User: A phenylalanine sits among the charged side chains of a mostly helical site on this target, an aldolase from Candidatus Paracaedibacteraceae.

The target sequence is MPTVHLTGSKEKIAEQRYANQEKHSFDINVKRDHTVGLWAAEIFGYDDEKAKRYAKEVIVADLEEPGDEDIIRKLIADFETHGISMTRQEIEKQLLLAEEKIKSQQ

The starting binder is GDKEKEKKIEKIIKKIAIEYIALILEIIKDFLKEDGEDDEEFEKFLEKVEKKLYPRVKKYFKKFYEEILEEENQ

Backbone model:
């Protein structure tokens, strides 16, 4: 199986995607994280005030490292704390749906 | 020397990063802050955001400024 000969083209595509992600508006990511936080808070049964505070905690968690791993790990842990079964795939789906919704409102 | 130039560059990057973060925090406040929400608690949230953002924003502007310096040294 050939493994070697996408390096030039694929590396350039990955570098260009990374640069575009660096140019993505920070406010889109904040709005996305807030939306997903409110989604999770509703499932947790939080009232309005606690849901808003939780959504802010989700925003802060996403700022730890570049990429989405910190927010995904936080959401997985918080669903586990509430005894609610939630897959990584569903969390990733909610992040994507929220991001698409935010971009359509721009 | 080089140490004085480094101090000047670091001061400029810090100032730009602080000003950029201030704009971001105003956007966050306009989007998320509700009437009647405790100002002190909201400011503590903004302080957490600022602390997490500052090293990332500073790194971004340092990379940009180094590119300018490389062009000056051609």
């Amino acid at each position: 199986m050939p493994t070697v000969h996408l390096t030039g083209s694929k590396e350039k595509i990955a570098e260009q995607r990374y640069a575009n992600q660096e140019k993505h508006s920070f406010d889109i990511n904040v709005k996305r994280d807030h939306t997903v936080g409110l989604w999770a808070a509703e499932i947790f049964g939080y009232d309005d005030e606690k849901a808003k505070r939780y959504a802010k905690e989700v925003i802060v968690a996403d700022l730890e490292e570049p990429g989405d791993e910190d927010i995904i790990r936080k959401l997985i842990a918080d669903f586990e704390t509430h005894g609610i079964s939630m897959t990584r795939q569903e969390i990733e789906k909610q992040l994507l749906l929220a991001e698409e919704k935010i971009k359509s409102q721009q | 020397g080089d140490k004085e130039k480094e101090k000047k560059i670091e001061k400029i990057i810090k100032k730009i990063a602080i000003e950029y973060i201030a704009l971001i925090l105003e956007i966050i406040k306009d989007f998320l802050k509700e009437d009647g929400e405790d100002d002190e608690e909201f400011e503590k949230f903004l302080e957490k955001v600022e602390k997490k953002l500052y090293p990332r924003v500073k790194k971004y502007f340092k990379k940009f400024y180094e590119e300018i310096l490389e062009e000056e040294n051609q």

How do they meet?

Advisor: The structures and binding effects here are a model's computed guesses, not measurements. The binder has two helices joined by a loop. Its Ile24 and Leu53 rest on target Phe26, its Phe45 lies against target Lys56, Ile59 and Val60, and its loop glutamates pair with target Lys52 and Lys56.

User: Determine whether binding rises after the binder edits p.Ile28Tyr, p.Phe45Asp and p.Arg56His.

Advisor: No, predicted binding falls sharply, and the mutant has no reliable placement. Binder Ile28 and Arg56 only graze the target, so replacing the well-packed Phe45 ring with a charge is the likeliest cause, though it is not isolated.

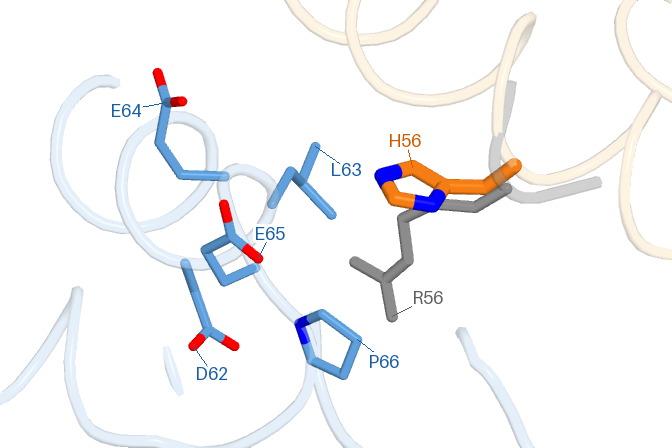
Binder p.Arg56His with target Asp62 to Pro66, showing the old side chain gray, the new one orange and target residues blue. These views use one predicted model apiece and draw its polar contacts as dashes; the text follows the consensus of the predictions, so the two can differ.

User: Is the p.Lys8Glu, p.Glu37Asn mutant going to bind worse?

Advisor: No, it is predicted to bind better, and becomes the parent sequence. In the binder's first helix, Glu8 gains contact with target Thr3. In its loop, Asn37 trades a salt bridge to target Lys56 for a hydrogen bond, while Asp35 gains a hydrogen bond to target His34. Either edit could be responsible.

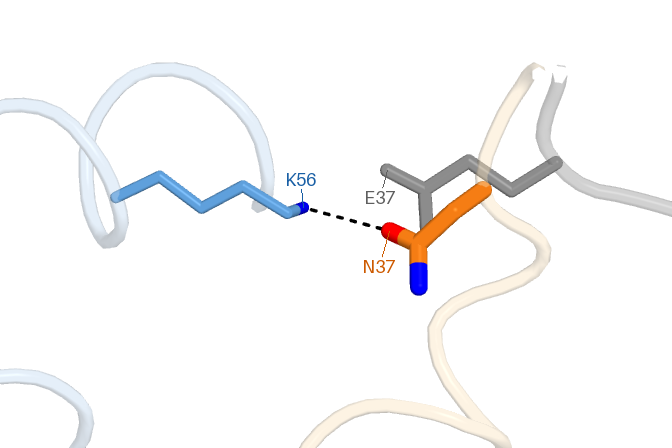
Binder p.Glu37Asn with target Lys56.

User: Would p.Asp35Gln and p.Glu41Trp strengthen the grip?

Advisor: No, the predicted grip weakens greatly, with no dependable pose. Binder Asp35 and Glu41 form salt bridges with target Lys56 and Arg53 respectively, so removing both acids probably spoils the match to this basic patch.

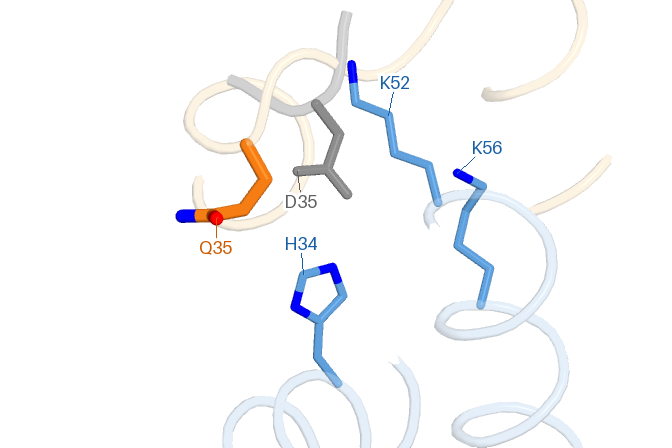
Binder p.Asp35Gln with target His34, Lys52 and Lys56.

User: Determine whether binding rises after p.Leu53Val, p.Val57Gln and p.Tyr60Arg.

Advisor: Yes, predicted binding rises, and these second-helix edits join the parent sequence. Binder Val53 keeps target Leu63 but lets go of target Phe26. Binder Gln57 adds a hydrogen bond to target Glu22, and Arg60 forms a salt bridge with that same acid, replacing tyrosine's contact with target Tyr18. Satisfying the carboxylate plausibly outweighs the lost packing.

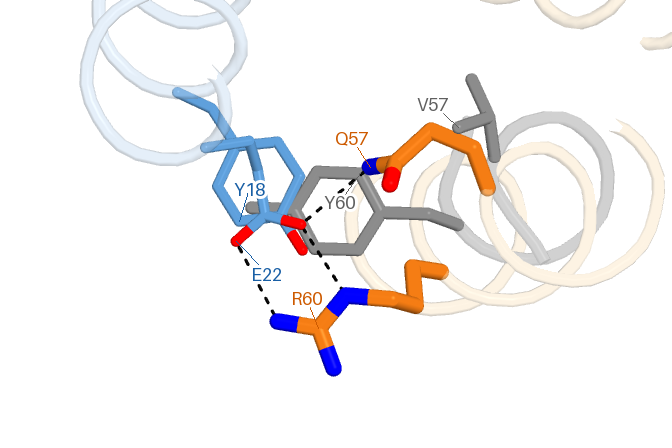
Binder p.Tyr60Arg and p.Val57Gln with target Tyr18 and Glu22.

User: Is the p.Ile9Met, p.Ile12Phe, p.Val53Tyr mutant going to bind worse?

Advisor: Yes, it is predicted to bind worse. Binder Phe12 reaches target Glu11 and Tyr53 adds target Phe26, while Met9 has no steady partner. The pose shifts and binder Phe45 loses target Ile59, suggesting that the larger rings displace existing packing.

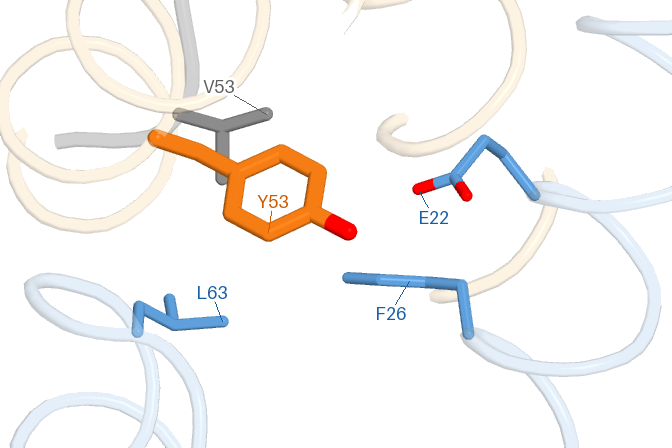
Binder p.Val53Tyr with target Glu22, Phe26 and Leu63.

User: Would p.Ile16Leu, p.Leu23Glu and p.Ile28Leu strengthen the grip?

Advisor: Yes, modelled binding strengthens, making this the parent sequence. Along the binder's first helix, Leu16 stays against target Glu15, Glu23 adds a salt bridge to its contact with target Lys23, and Leu28 extends from target Phe26 to Val30. Charge pairing and closer fit may both contribute.

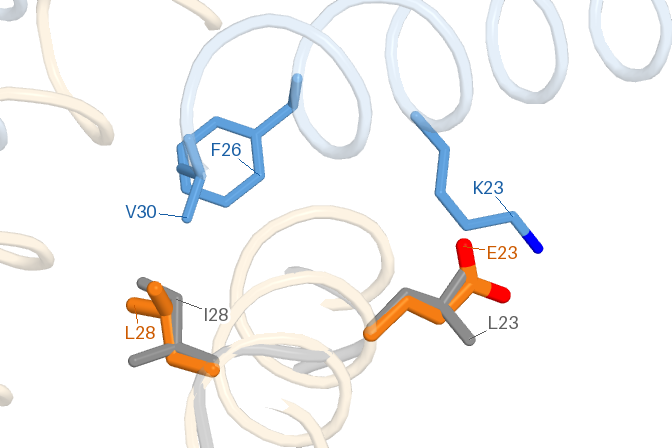
Binder p.Ile28Leu and p.Leu23Glu with target Lys23, Phe26 and Val30.

User: Determine whether binding rises after p.Ile24Lys and p.Phe61Thr.

Advisor: No, computed binding falls steeply and the binder shifts. Its Lys24 still meets target Phe26, but brings a charge to a nonpolar contact. Its Thr61 hydrogen-bonds to target Tyr18 but loses phenylalanine's contact with target Ala19. Both edits probably erode hydrophobic packing.

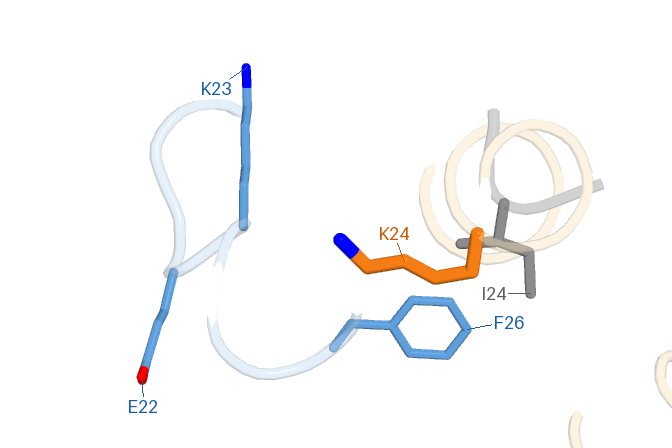
Binder p.Ile24Lys with target Glu22, Lys23 and Phe26.

User: Is the p.Lys52Tyr, p.Tyr65Leu, p.Glu72Asn mutant going to bind worse?

Advisor: Yes, far worse in the prediction, with no trustworthy pose. In the parent sequence, Lys52 lies across target Val60 and Leu63 and pairs with target Glu64, while Tyr65 touches target Thr7. Disturbing these may outweigh any relief of repulsion between binder Glu72 and target Glu11.

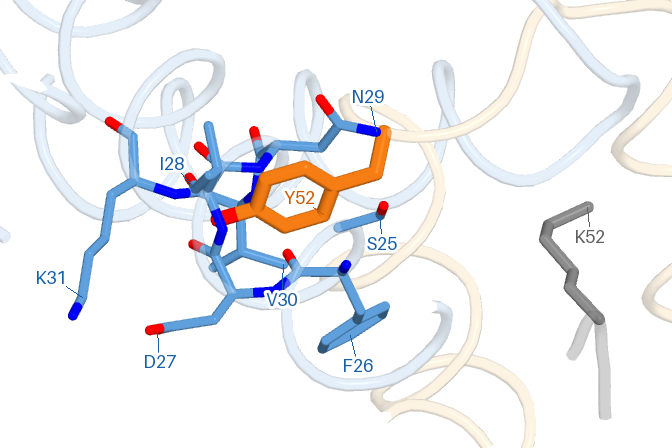
Binder p.Lys52Tyr, with target Ser25 to Lys31 drawn.

User: Would p.Ile9Val, p.Lys52Leu and p.Val53Phe strengthen the grip?

Advisor: No, the expected grip is much weaker, and the placement is uncertain. Binder Ile9 only brushes target Leu6, so the other edits seem likelier causes. Leucine cannot keep the salt bridge to target Glu64, and phenylalanine may crowd target Leu63 where valine fits.

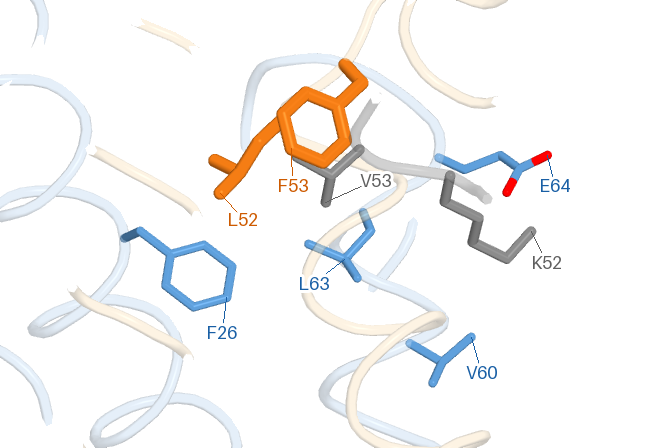
Binder p.Lys52Leu and p.Val53Phe with target Phe26, Val60, Leu63 and Glu64.

User: Determine whether binding rises after p.Phe31Leu, p.Leu32Met and p.Asp35Ala.

Advisor: No, predicted binding drops greatly. Binder Phe31 spans target Val30, Lys31 and His34, whereas leucine reaches only the histidine. Binder Met32 loses that histidine, and Ala35 gives up both a hydrogen bond to it and the salt bridge to target Lys56. These losses probably add up.

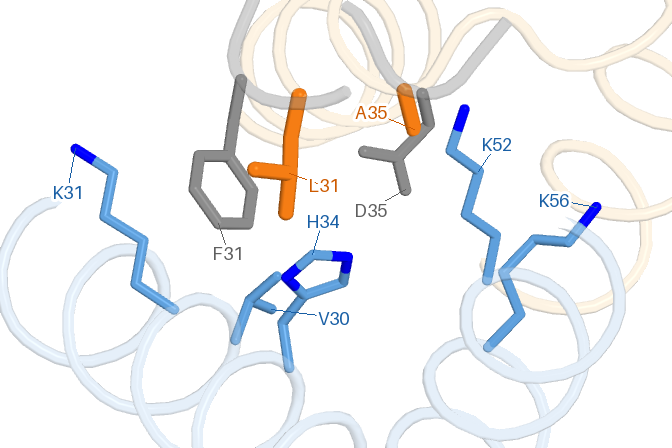
Binder p.Phe31Leu and p.Asp35Ala with target Val30, Lys31, His34, Lys52 and Lys56.

User: Is the p.Glu34Trp, p.Asp35Tyr, p.Phe64Ile mutant going to bind worse?

Advisor: Yes, it is modelled as far worse, without a settled pose. Binder Glu34 hardly engages, but Asp35 makes the loop's polar network and Phe64 covers target Ala14, Glu15 and Tyr18. Losing either, or crowding the loop with rings, could explain it.

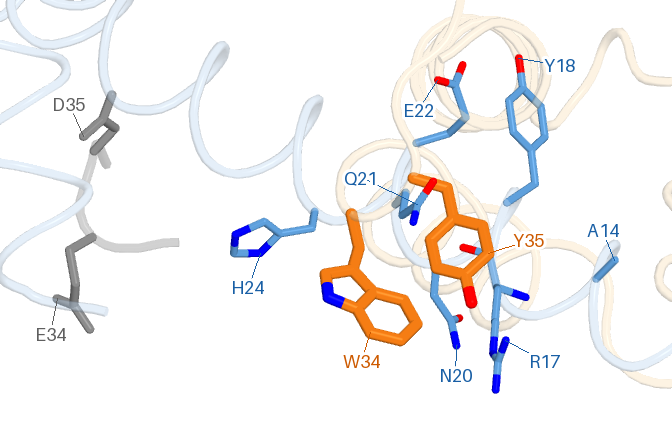
Binder p.Asp35Tyr and p.Glu34Trp, with target Ala14, Arg17, Tyr18 and Glu22 among the residues drawn.

User: Would p.Tyr20Arg, p.Glu34Ala and p.Lys48Arg strengthen the grip?

Advisor: No, predicted binding weakens severely, and no clear arrangement emerges. Of the replaced binder residues, only Tyr20 is well engaged, lying against target Glu22 and Lys23 and hydrogen-bonding to the former's backbone. Arginine may lose that fit and repel the lysine.

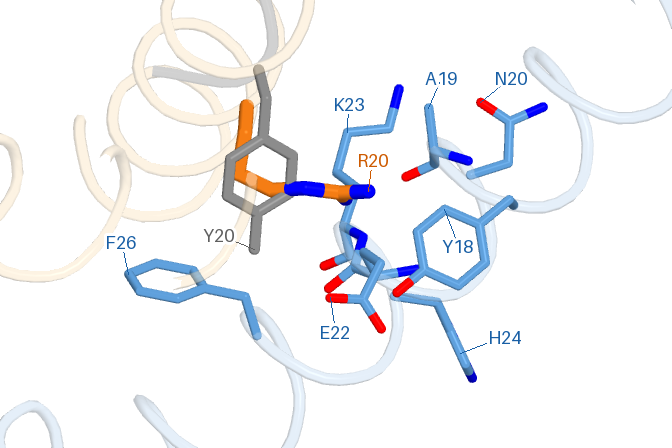
Binder p.Tyr20Arg with target Ala19, Glu22, Lys23 and their neighbours.

User: Determine whether binding rises after p.Glu23Leu, p.Asp35Glu and p.Phe61Ile.

Advisor: No, modelled binding falls a long way. Binder Leu23 loses target Lys23, Glu35 merely rests on target His34 without aspartate's polar bonds, and Ile61 keeps target Tyr18 but not Ala19. Three regions lose contacts together, so no single edit takes the blame.

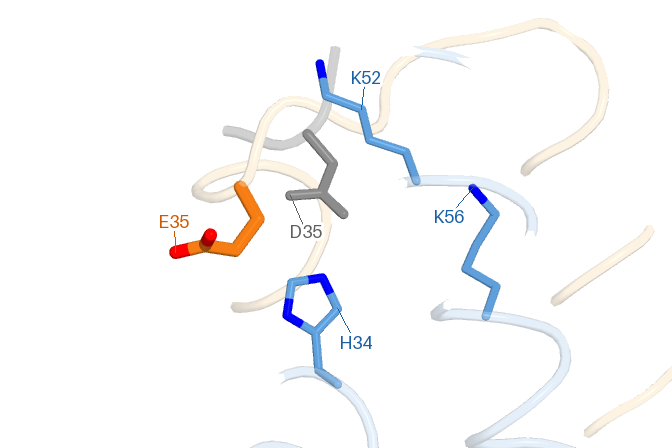
Binder p.Asp35Glu with target His34, Lys52 and Lys56.

User: Is the p.Tyr20Ile, p.Gln57Ala, p.Arg60Lys mutant going to bind worse?

Advisor: Yes, it is expected to bind worse. Binder Lys60 preserves the salt bridge to target Glu22, and Ile20 touches target Ala19 and Lys23. However, the hydrogen bonds from binder Tyr20 and Gln57 to target Glu22 disappear, which suggests that charge pairing alone serves it less well.

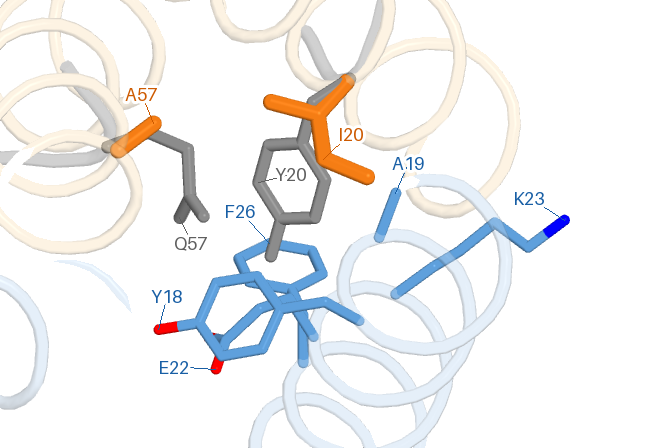
Binder p.Tyr20Ile and p.Gln57Ala with target Tyr18, Ala19, Glu22, Lys23 and Phe26.

User: Would p.Asp35Gln, p.Val49Ile and p.Glu72His strengthen the grip?

Advisor: No, the computed grip weakens. Binder Ile49 keeps target Leu63, and His72 removes a like charge near target Glu11. The likelier cost is binder Gln35, which touches target His34 but loses the hydrogen bond to it and the salt bridge to target Lys56.

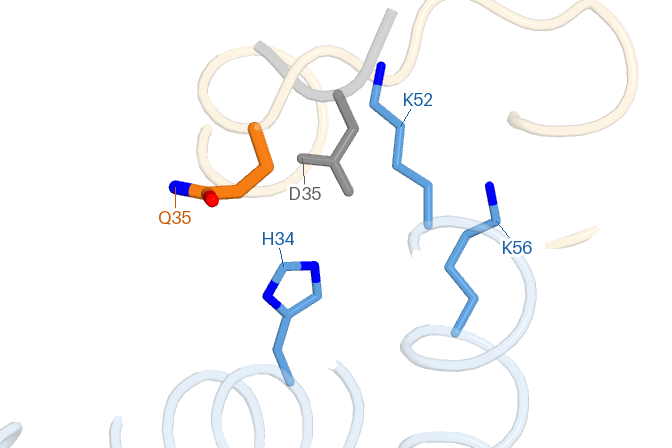
Binder p.Asp35Gln with target His34, Lys52 and Lys56.

User: Determine whether binding rises after p.Asp35Glu and p.Asn37Asp.

Advisor: No, predicted binding stays about flat, so the parent sequence stands. Here binder Glu35 retains aspartate's bonds to target His34 and Lys56, showing that the longer acid can fit in the model. Binder Asp37 swaps a hydrogen bond to that lysine for a salt bridge, while binder Phe31 loses target Val30.

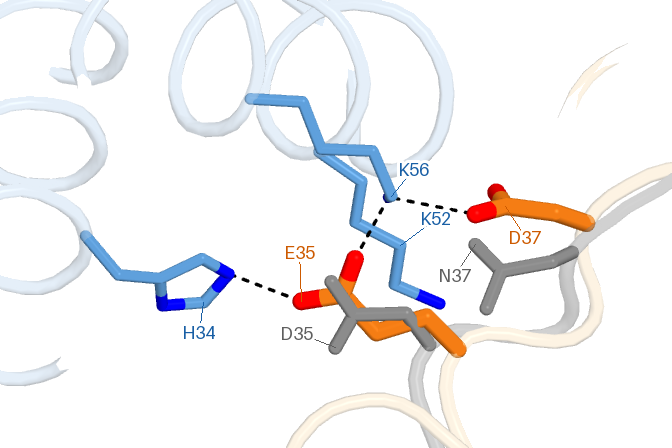
Binder p.Asp35Glu and p.Asn37Asp with target His34, Lys52 and Lys56.

User: Which design comes out best overall?

Advisor: The best design is GDKEKEKEIEKIIKKLAIEYIAEILEILKDFLKEDGNDDEEFEKFLEKVEKKVYPRQKKRFKKFYEEILEEENQ

It carries p.Lys8Glu, p.Ile16Leu, p.Leu23Glu, p.Ile28Leu, p.Glu37Asn, p.Leu53Val, p.Val57Gln and p.Tyr60Arg. It is predicted to bind far better than the start, with a confidently modelled interface.

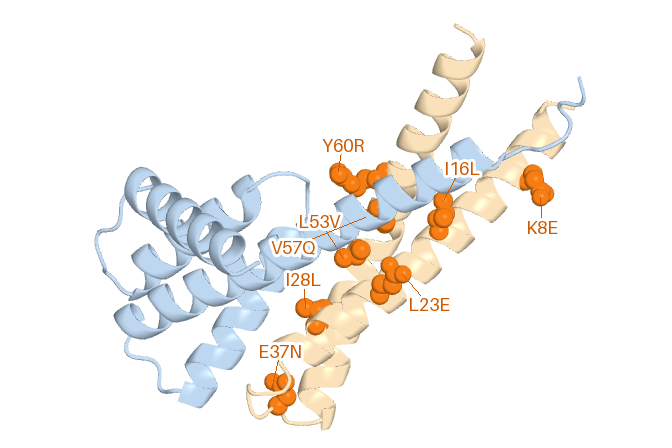
The whole final complex, with the target pale blue, the binder pale orange and side chains that differ from the start as orange spheres.

User: What does this target want from a binder?

Advisor: The predictions favor a nonpolar core bordered by matched polar groups, though grouped edits leave each position's role an inference. In the binder, hydrophobic Ile24 and Leu28 cover target Phe26, and Phe45, Val49 and a compact Val53 cover target Ile59, Val60 and Leu63. Rings suit binder position 31, beside target His34, and positions 61 and 64, beside target Tyr18.

Around that core, the predictions favor binder Tyr20, Gln57 and a positive residue at 60 for target Glu22, binder Glu23 for target Lys23, and binder Lys52 for target Glu64. The binder's loop does best with an acid at 35 for target His34 and Lys56, and a short polar side chain at 37.

In the binder, the predictions argue against charges at 24 or 45, aromatic bulk at 53, neutral residues at 35 or 52, and giving up the rings at 20, 31, 61 and 64.